# A helical minibinder against FlbT

A loop glutamate stood out in the site on the flagellar biosynthesis repressor FlbT: in an interface built mostly from packing, it formed a salt bridge with the 64-residue starting binder. All structures here were modelled, and every binding outcome was predicted from them rather than measured.

Target sequence: MALVIDLKAGERVIIGEAVVTNGAQRTTLSIEGDVPILREKDILRPEDATTPCKRLYLAVQIMYVTGKASPLHEPYFQLAREIQLAAPSTVPLILEVNRNIIAGSYYRALKAAKRLVDYEAELTGHV

Starting binder: MKLTKKEKELLEKLRKAFEKDAKENPEKYGSSKALIEIYKKAFELVEKAPNARTALKVFEIIFK

This is the structural model for those sequences.
């Protein structure tokens, strides 16, 4: 499976163990492989994770970039339970995140967590 | 994957920065403290993680 990313001039992306800086012109990359790929601007920081779903996303992001989830399961599921109790309509999306974490599919787990963050924004009127 | 001596020193620097930040600014990590615990466990395991260098790069961006 290939991941397609668009990079603006000078934009930095982490690809596996490397930091890649784009040149002077916008470019599109297609990347094949199972390495973590994260544009620097897409790295969520603790101070920006201001909602419960953003904090859950950050936990999954850590699993993705480290490639290891099992030591993080307990605090992750604590976050997930808190969200489900506060907003039961999130249960289907959280189950999808959970399934992907259990399967070791951390990129897919992160994508599902992004959908959860977007859903939370819809519930609260944020975009 | 094996971190170099310099990379291990950087990791320890970043761990100390995180610990200070979490102690001084716990509200940044949410009311449940789960995120603080996630980072604590992550720092303990980075050296042995499959993507140790990737994680180190991300943590440097977050905590530097």
């Amino acid at each position: 499976m290939a991941l397609v990313i668009d990079l603006k001039a000078g934009e930095r992306v982490i690809i596996g163990e490397a930091v890649v800086t784009n040149g002077a012109q916008r470019t599109t990359l297609s990347i094949e492989g199972d390495v973590p790929i994260l544009r620097e601007k897409d790295i969520l920081r603790p101070e920006d994770a201001t909602t419960p779903c953003k904090r859950l996303y950050l936990a999954v992001q850590i699993m993705y970039v480290t490639g290891k989830a099992s030591p993080l399961h307990e605090p992750y599921f604590q976050l997930a339970r808190e969200i489900q109790l506060a907003a039961p309509s999130t249960v289907p999306l959280i189950l999808e995140v959970n399934r992907n974490i259990i399967a070791g599919s951390y990129y897919r787990a992160l994508k599902a967590a992004k959908r959860l963050v977007d859903y939370e924004a819809e519930l609260t009127g944020h975009v | 994957m094996k971190l170099t001596k310099k990379e291990k020193e950087l990791l320890e620097k970043l761990r100390k920065a995180f610990e200070k930040d979490a102690k001084e600014n716990p509200e940044k990590y949410g009311s449940s403290k789960a995120l603080i615990e996630i980072y604590k466990k992550a720092f303990e395991l980075v050296e042995k993680a499959p993507n140790a260098r990737t994680a180190l790069k991300v943590f440097e961006i977050i905590f530097k």

The binder's second helix lay against target Leu58, Ile62, Leu72 and Pro75. Its third helix ran past target Pro36, Val65 and Ile43, with binder Arg53 meeting that glutamate, Glu17. This binder was the initial working design.

## The second helix and the binder's loops

In trial 1, Ala34Lys and Pro50Lys on the binder sent predicted binding far below that of the working design. Ala34, on the second helix, had rested on target Pro75 and Leu79, and Pro50, in the following loop, on target Gly67 and Lys68. The variant could not be placed reliably, so neither lysine could be singled out. Both were dropped.

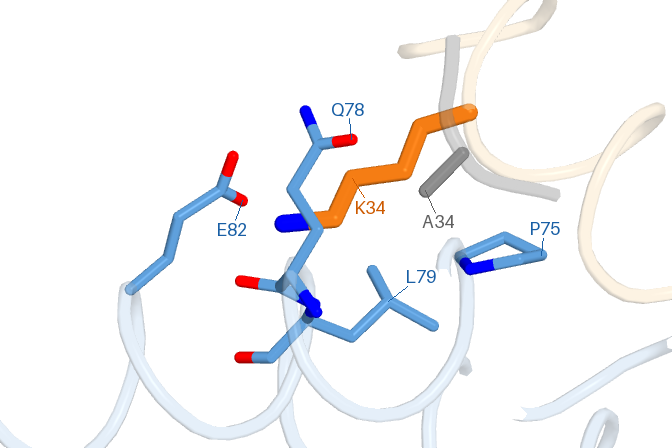
Ala34Lys overlaid on the earlier pose near target Pro75, Leu79 and Glu82, with the old side chain gray, the new one orange and target residues blue. Here and below, any dashes link polar atoms that lie close in one sampled model; a bond that most other predictions lack is treated as absent in the text.

Incorporating Met1Leu and Asn51Asp in trial 2 was predicted to reduce affinity sharply. The binder's terminal Met1 had touched target Glu17, while its loop residue Asn51 had met target Pro36 and made a backbone-to-backbone hydrogen bond with Thr66. No dependable complex emerged to show which change mattered.

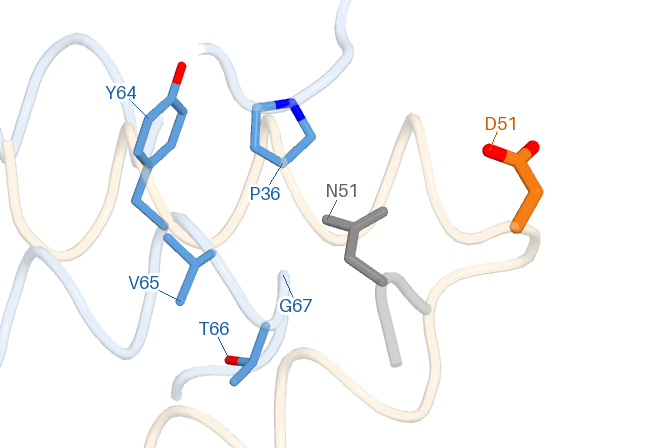
Asn51Asp overlaid on the earlier pose, beside target Pro36, Val65 and Thr66.

With Gly30Phe and Ala55Arg in place in trial 3, computed binding was much weaker than for the working design. Gly30, in the loop before the second helix, had grazed target Arg55, and Ala55, on the third helix, had sat against target Thr66. Either bulky replacement might have caused crowding, but the pose was too uncertain to tell.

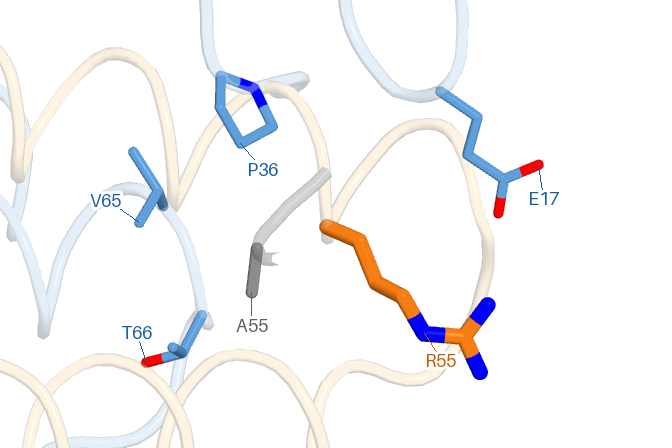
Ala55Arg overlaid on the earlier pose, near target Pro36, Val65 and Thr66.

With Ala34Glu alone in trial 4, predicted binding fell steeply. No convincing pose remained. Since the alanine had faced nonpolar target Pro75 and Leu79, a long charged side chain probably suited the spot poorly, a reading that also fitted the earlier lysine.

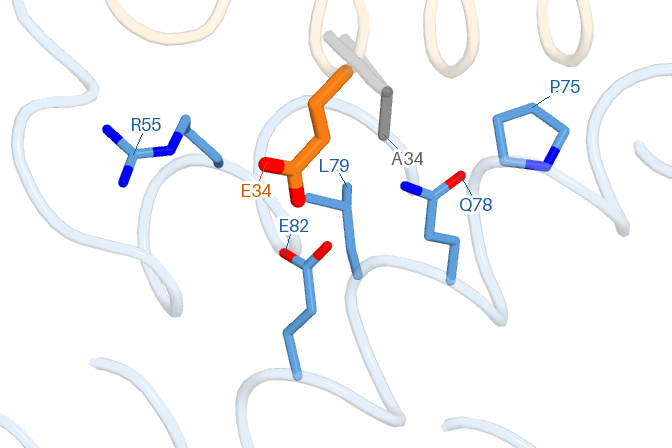
Ala34Glu overlaid on the earlier pose, near target Pro75, Leu79 and Glu82.

Trial 5 put Ala42His on the binder's second helix, and modelled binding went far down. The alanine had only brushed target Ile62 and Leu72, but light contact need not mean spare room. A polar ring may not have fitted there, though no reliable pose confirmed this.

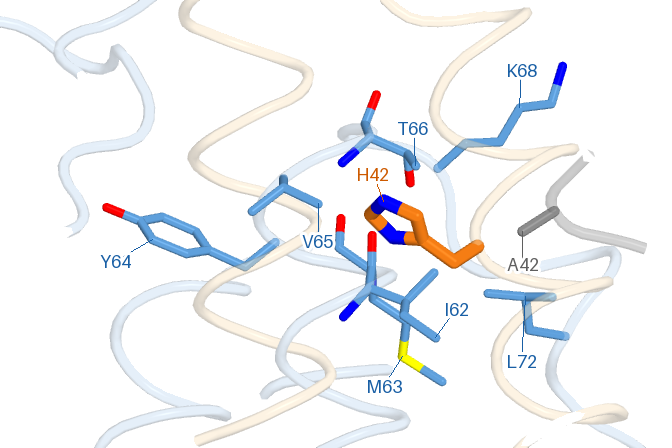
Ala42His overlaid on the earlier pose, among target Ile62, Thr66 and Leu72.

## The third helix and the loop leading into it

Incorporating Pro50Leu and Arg53Gln in trial 6 greatly reduced expected affinity. The first change removed a loop-stiffening proline beside target Gly67 and Lys68, and the second removed the charge that paired with target Glu17. Either loss could have accounted for the variant's failure to settle on the target.

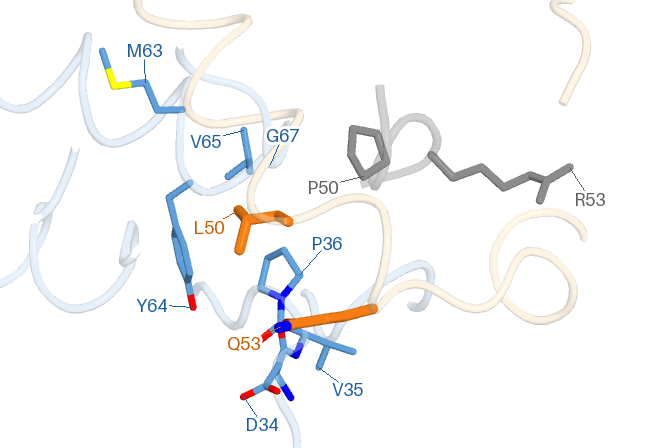
Pro50Leu and Arg53Gln overlaid on the earlier pose, with target Asp34, Pro36 and Gly67.

With Leu35Val and Ile61Asp in trial 7, predicted binding was far weaker than for the working design. Leu35, on the second helix, had leaned on target Arg55 and Leu58. Ile61, on the third, had lain against target Glu40 and Ile43, its backbone hydrogen-bonded to Arg45. An aspartate near Glu40 might have been repelled, or the valine too short, but there was no trustworthy pose to inspect.

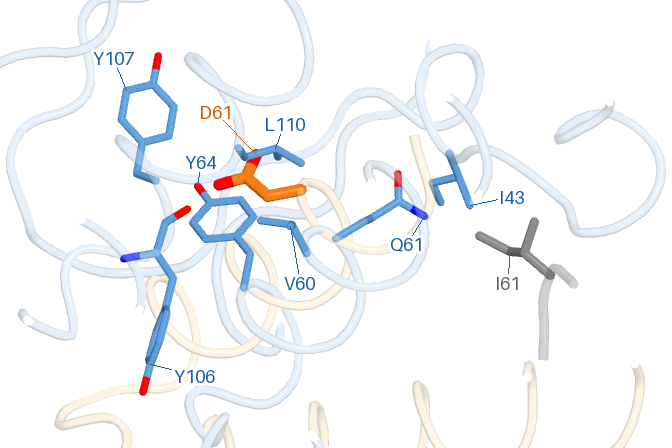
Ile61Asp overlaid on the earlier pose, with target Ile43, Gln61 and Tyr64.

With Asn51Val alone in trial 8, computed binding dropped sharply, leaving no well-defined complex. The asparagine's hydrogen bond to target Thr66 had used backbone atoms, which valine also has. Perhaps valine, which branches close to the backbone, disfavored the loop shape that presented them.

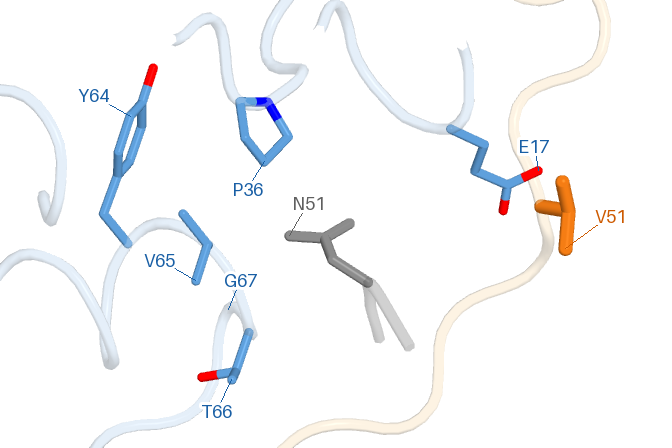
Asn51Val overlaid on the earlier pose, beside target Pro36, Thr66 and Gly67.

## Around target Arg55 and Ala59

In trial 9, Lys28Glu and Ile38Lys on the binder took predicted binding far down. Loop residue Lys28 had touched target Glu47, and Ile38, on the second helix, had nestled among target Ala59, Leu72 and Pro75. Setting acid beside acid and burying a lysine were both plausible costs, which the uncertain pose could not separate.

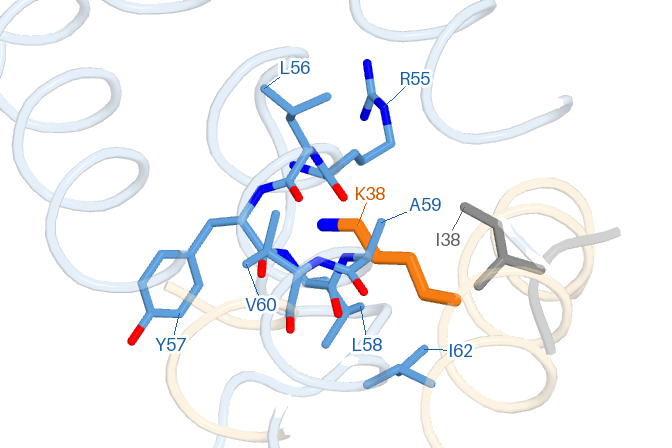
Ile38Lys overlaid on the earlier pose, near target Leu58, Ala59 and Ile62.

Incorporating Gly30Leu in trial 10 was expected to cut affinity severely. The glycine's glancing contact with target Arg55 hardly explained this, and the variant had no reliable placement. The loop may have needed glycine's small size or backbone freedom, consistent with the earlier phenylalanine.

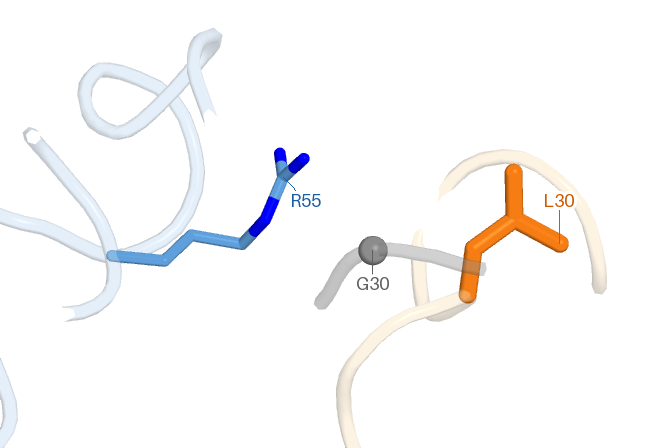
Gly30Leu overlaid on the earlier pose, beside target Arg55.

## Around target Pro36

With Thr54Leu in trial 11, modelled binding was weaker than for the working design, still the starting sequence. This third-helix threonine had hydrogen-bonded to the backbone of target Gly16 and touched Pro36 and Val65. Leucine stayed against Gly16 and Pro36 and reached target Ile14, but gave up the hydrogen bond and Val65. Binder Asn51 and Ala55 also lost hold of target Thr66, while binder Leu45 gained target Lys68. The new packing apparently did not repay those losses.

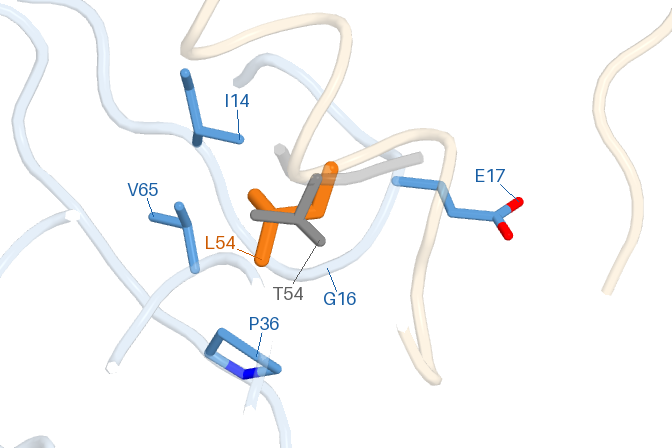
Thr54Leu among target Ile14, Gly16, Pro36 and Val65.

With Ala49Gly and Asn51Tyr in trial 12, predicted binding rose. The binder loop largely let go of target Thr66: Gly49 only skimmed it, the backbone hydrogen bond from position 51 disappeared, and nearby binder Ala55 lost contact too. In exchange, Tyr51 hydrogen-bonded to target Asp34, including its backbone, and spread across Val35, Pro36, Val65 and Gly67. A broad ring with a polar tip seemed well matched to this surface, although the glycine's share was unknown. Both changes entered the working design.

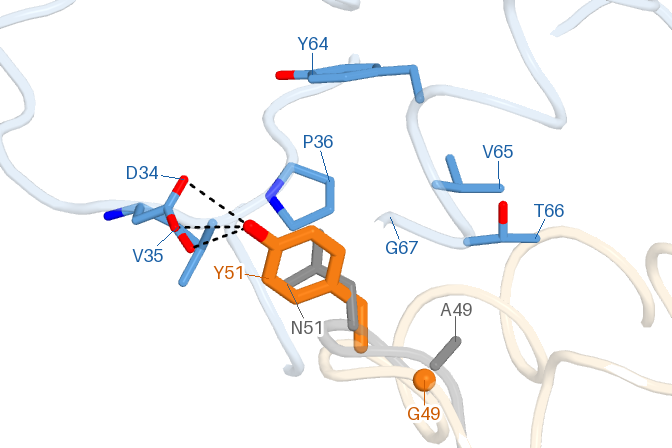
Asn51Tyr and Ala49Gly, with target Asp34, Val35, Pro36 and Thr66.

In trial 13, Tyr51Gly on the binder brought computed binding down from that of the new working design. Glycine lost the bonds to target Asp34 and the ring's packing, keeping only faint contact with target Val65 and Thr66, and binder Pro50 slipped off target Gly67. This isolated change supported a contribution from the tyrosine, which stayed.

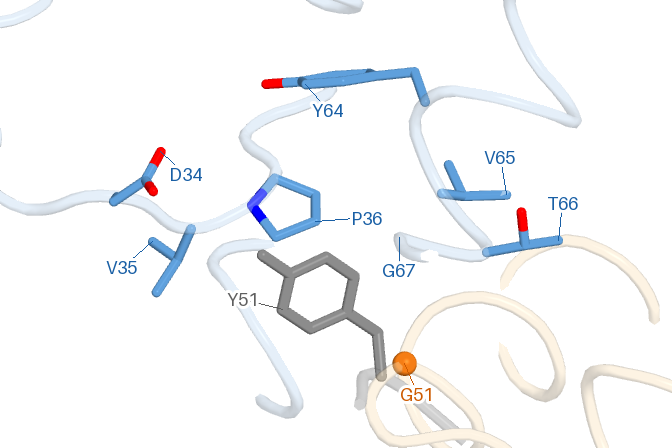
Tyr51Gly beside target Asp34, Pro36, Val65 and Thr66.

Incorporating Tyr51Leu and Arg53Glu in trial 14 reduced predicted affinity drastically, and no credible pose was found. Leucine lacked the tyrosine's hydroxyl for bonding to target Asp34, and glutamate put a like charge where arginine had paired with target Glu17. Both may have hurt, and neither was kept.

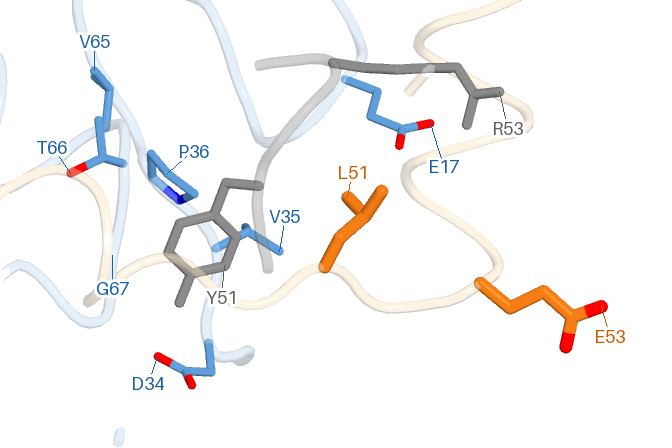
Tyr51Leu and Arg53Glu overlaid on the earlier pose, near target Glu17, Asp34 and Pro36.

## Along target Ile43 to Pro46

With Gly30Ala and Ile61Thr in trial 15, expected binding was weaker than for the working design. Ala30 pressed more closely on target Arg55, and Thr61 retained the isoleucine's contact with target Ile43. Elsewhere, binder Ser32 lost its hydrogen bond to target Glu82, and binder Leu35 left target Ala59. This suggested a disturbed loop around position 30, though the threonine could also have contributed. The pair was set aside.

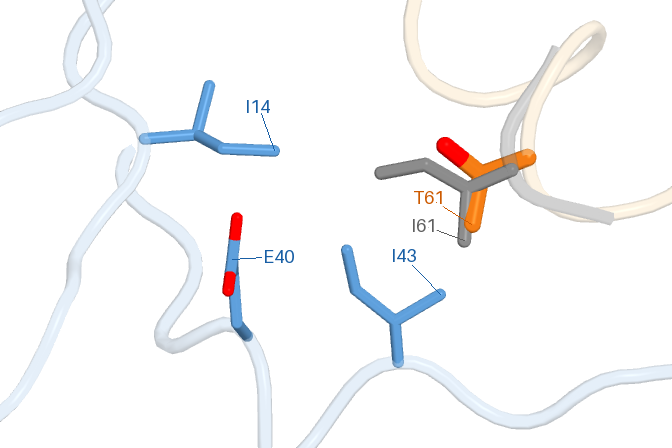
Ile61Thr near target Ile14, Glu40 and Ile43.

With Ile62Thr near the end of the binder's third helix in trial 16, predicted binding rose greatly. The isoleucine had rested on target Pro46, whereas threonine met both Pro46 and Arg45. Binder Pro50 gained target Lys68, while binder Leu35 and Ala55 lost target Ala59 and Val65, respectively. A smaller, polar side chain may have sat more comfortably beside the arginine, but no new hydrogen bond appeared, and the contacts did not fully explain so large a gain. The change was kept.

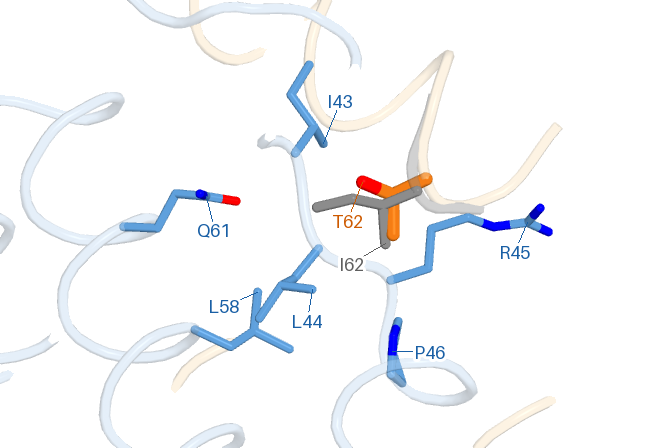
Binder Ile62Thr beside target Ile43, Arg45 and Pro46.

## The whole interface

The best design carried Ala49Gly, Asn51Tyr and Ile62Thr. Its interface was modelled with confidence, and its predicted binding was far better than at the start.

Final binder: MKLTKKEKELLEKLRKAFEKDAKENPEKYGSSKALIEIYKKAFELVEKGPYARTALKVFEITFK

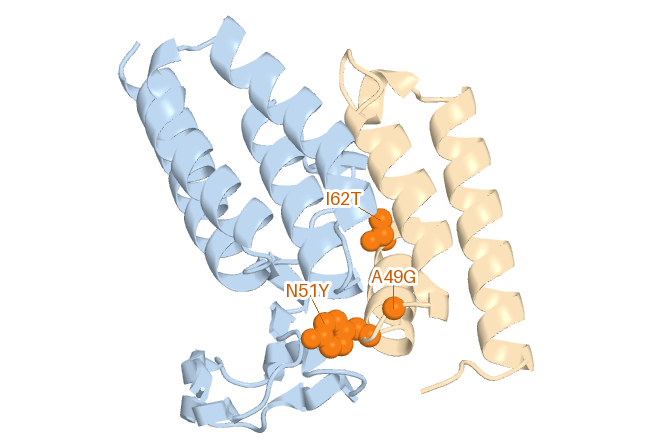
The final complex, with the target pale blue, the binder pale orange and side chains that differ from the start as orange spheres.

The predictions favored a binder with tyrosine at 51, covering target Pro36 and bonding to the Asp34 backbone, and threonine at 62, beside target Arg45 and Pro46. They also favored keeping binder Thr54 for the target's Gly16 backbone, glycine at 30, and small alanines at 34 and 42. Binder Leu35, Ile38, Tyr39, Val58 and Ile61 supplied hydrophobic packing, and Arg53 a positive partner for target Glu17, although none of these was changed alone. The predictions argued against bulk at binder positions 30 and 42, glutamate at 34, valine or glycine at 51, and leucine at 54. Less certainly, since those changes came in pairs, they disfavored charges at 38 and 61 and giving up the salt bridge at 53.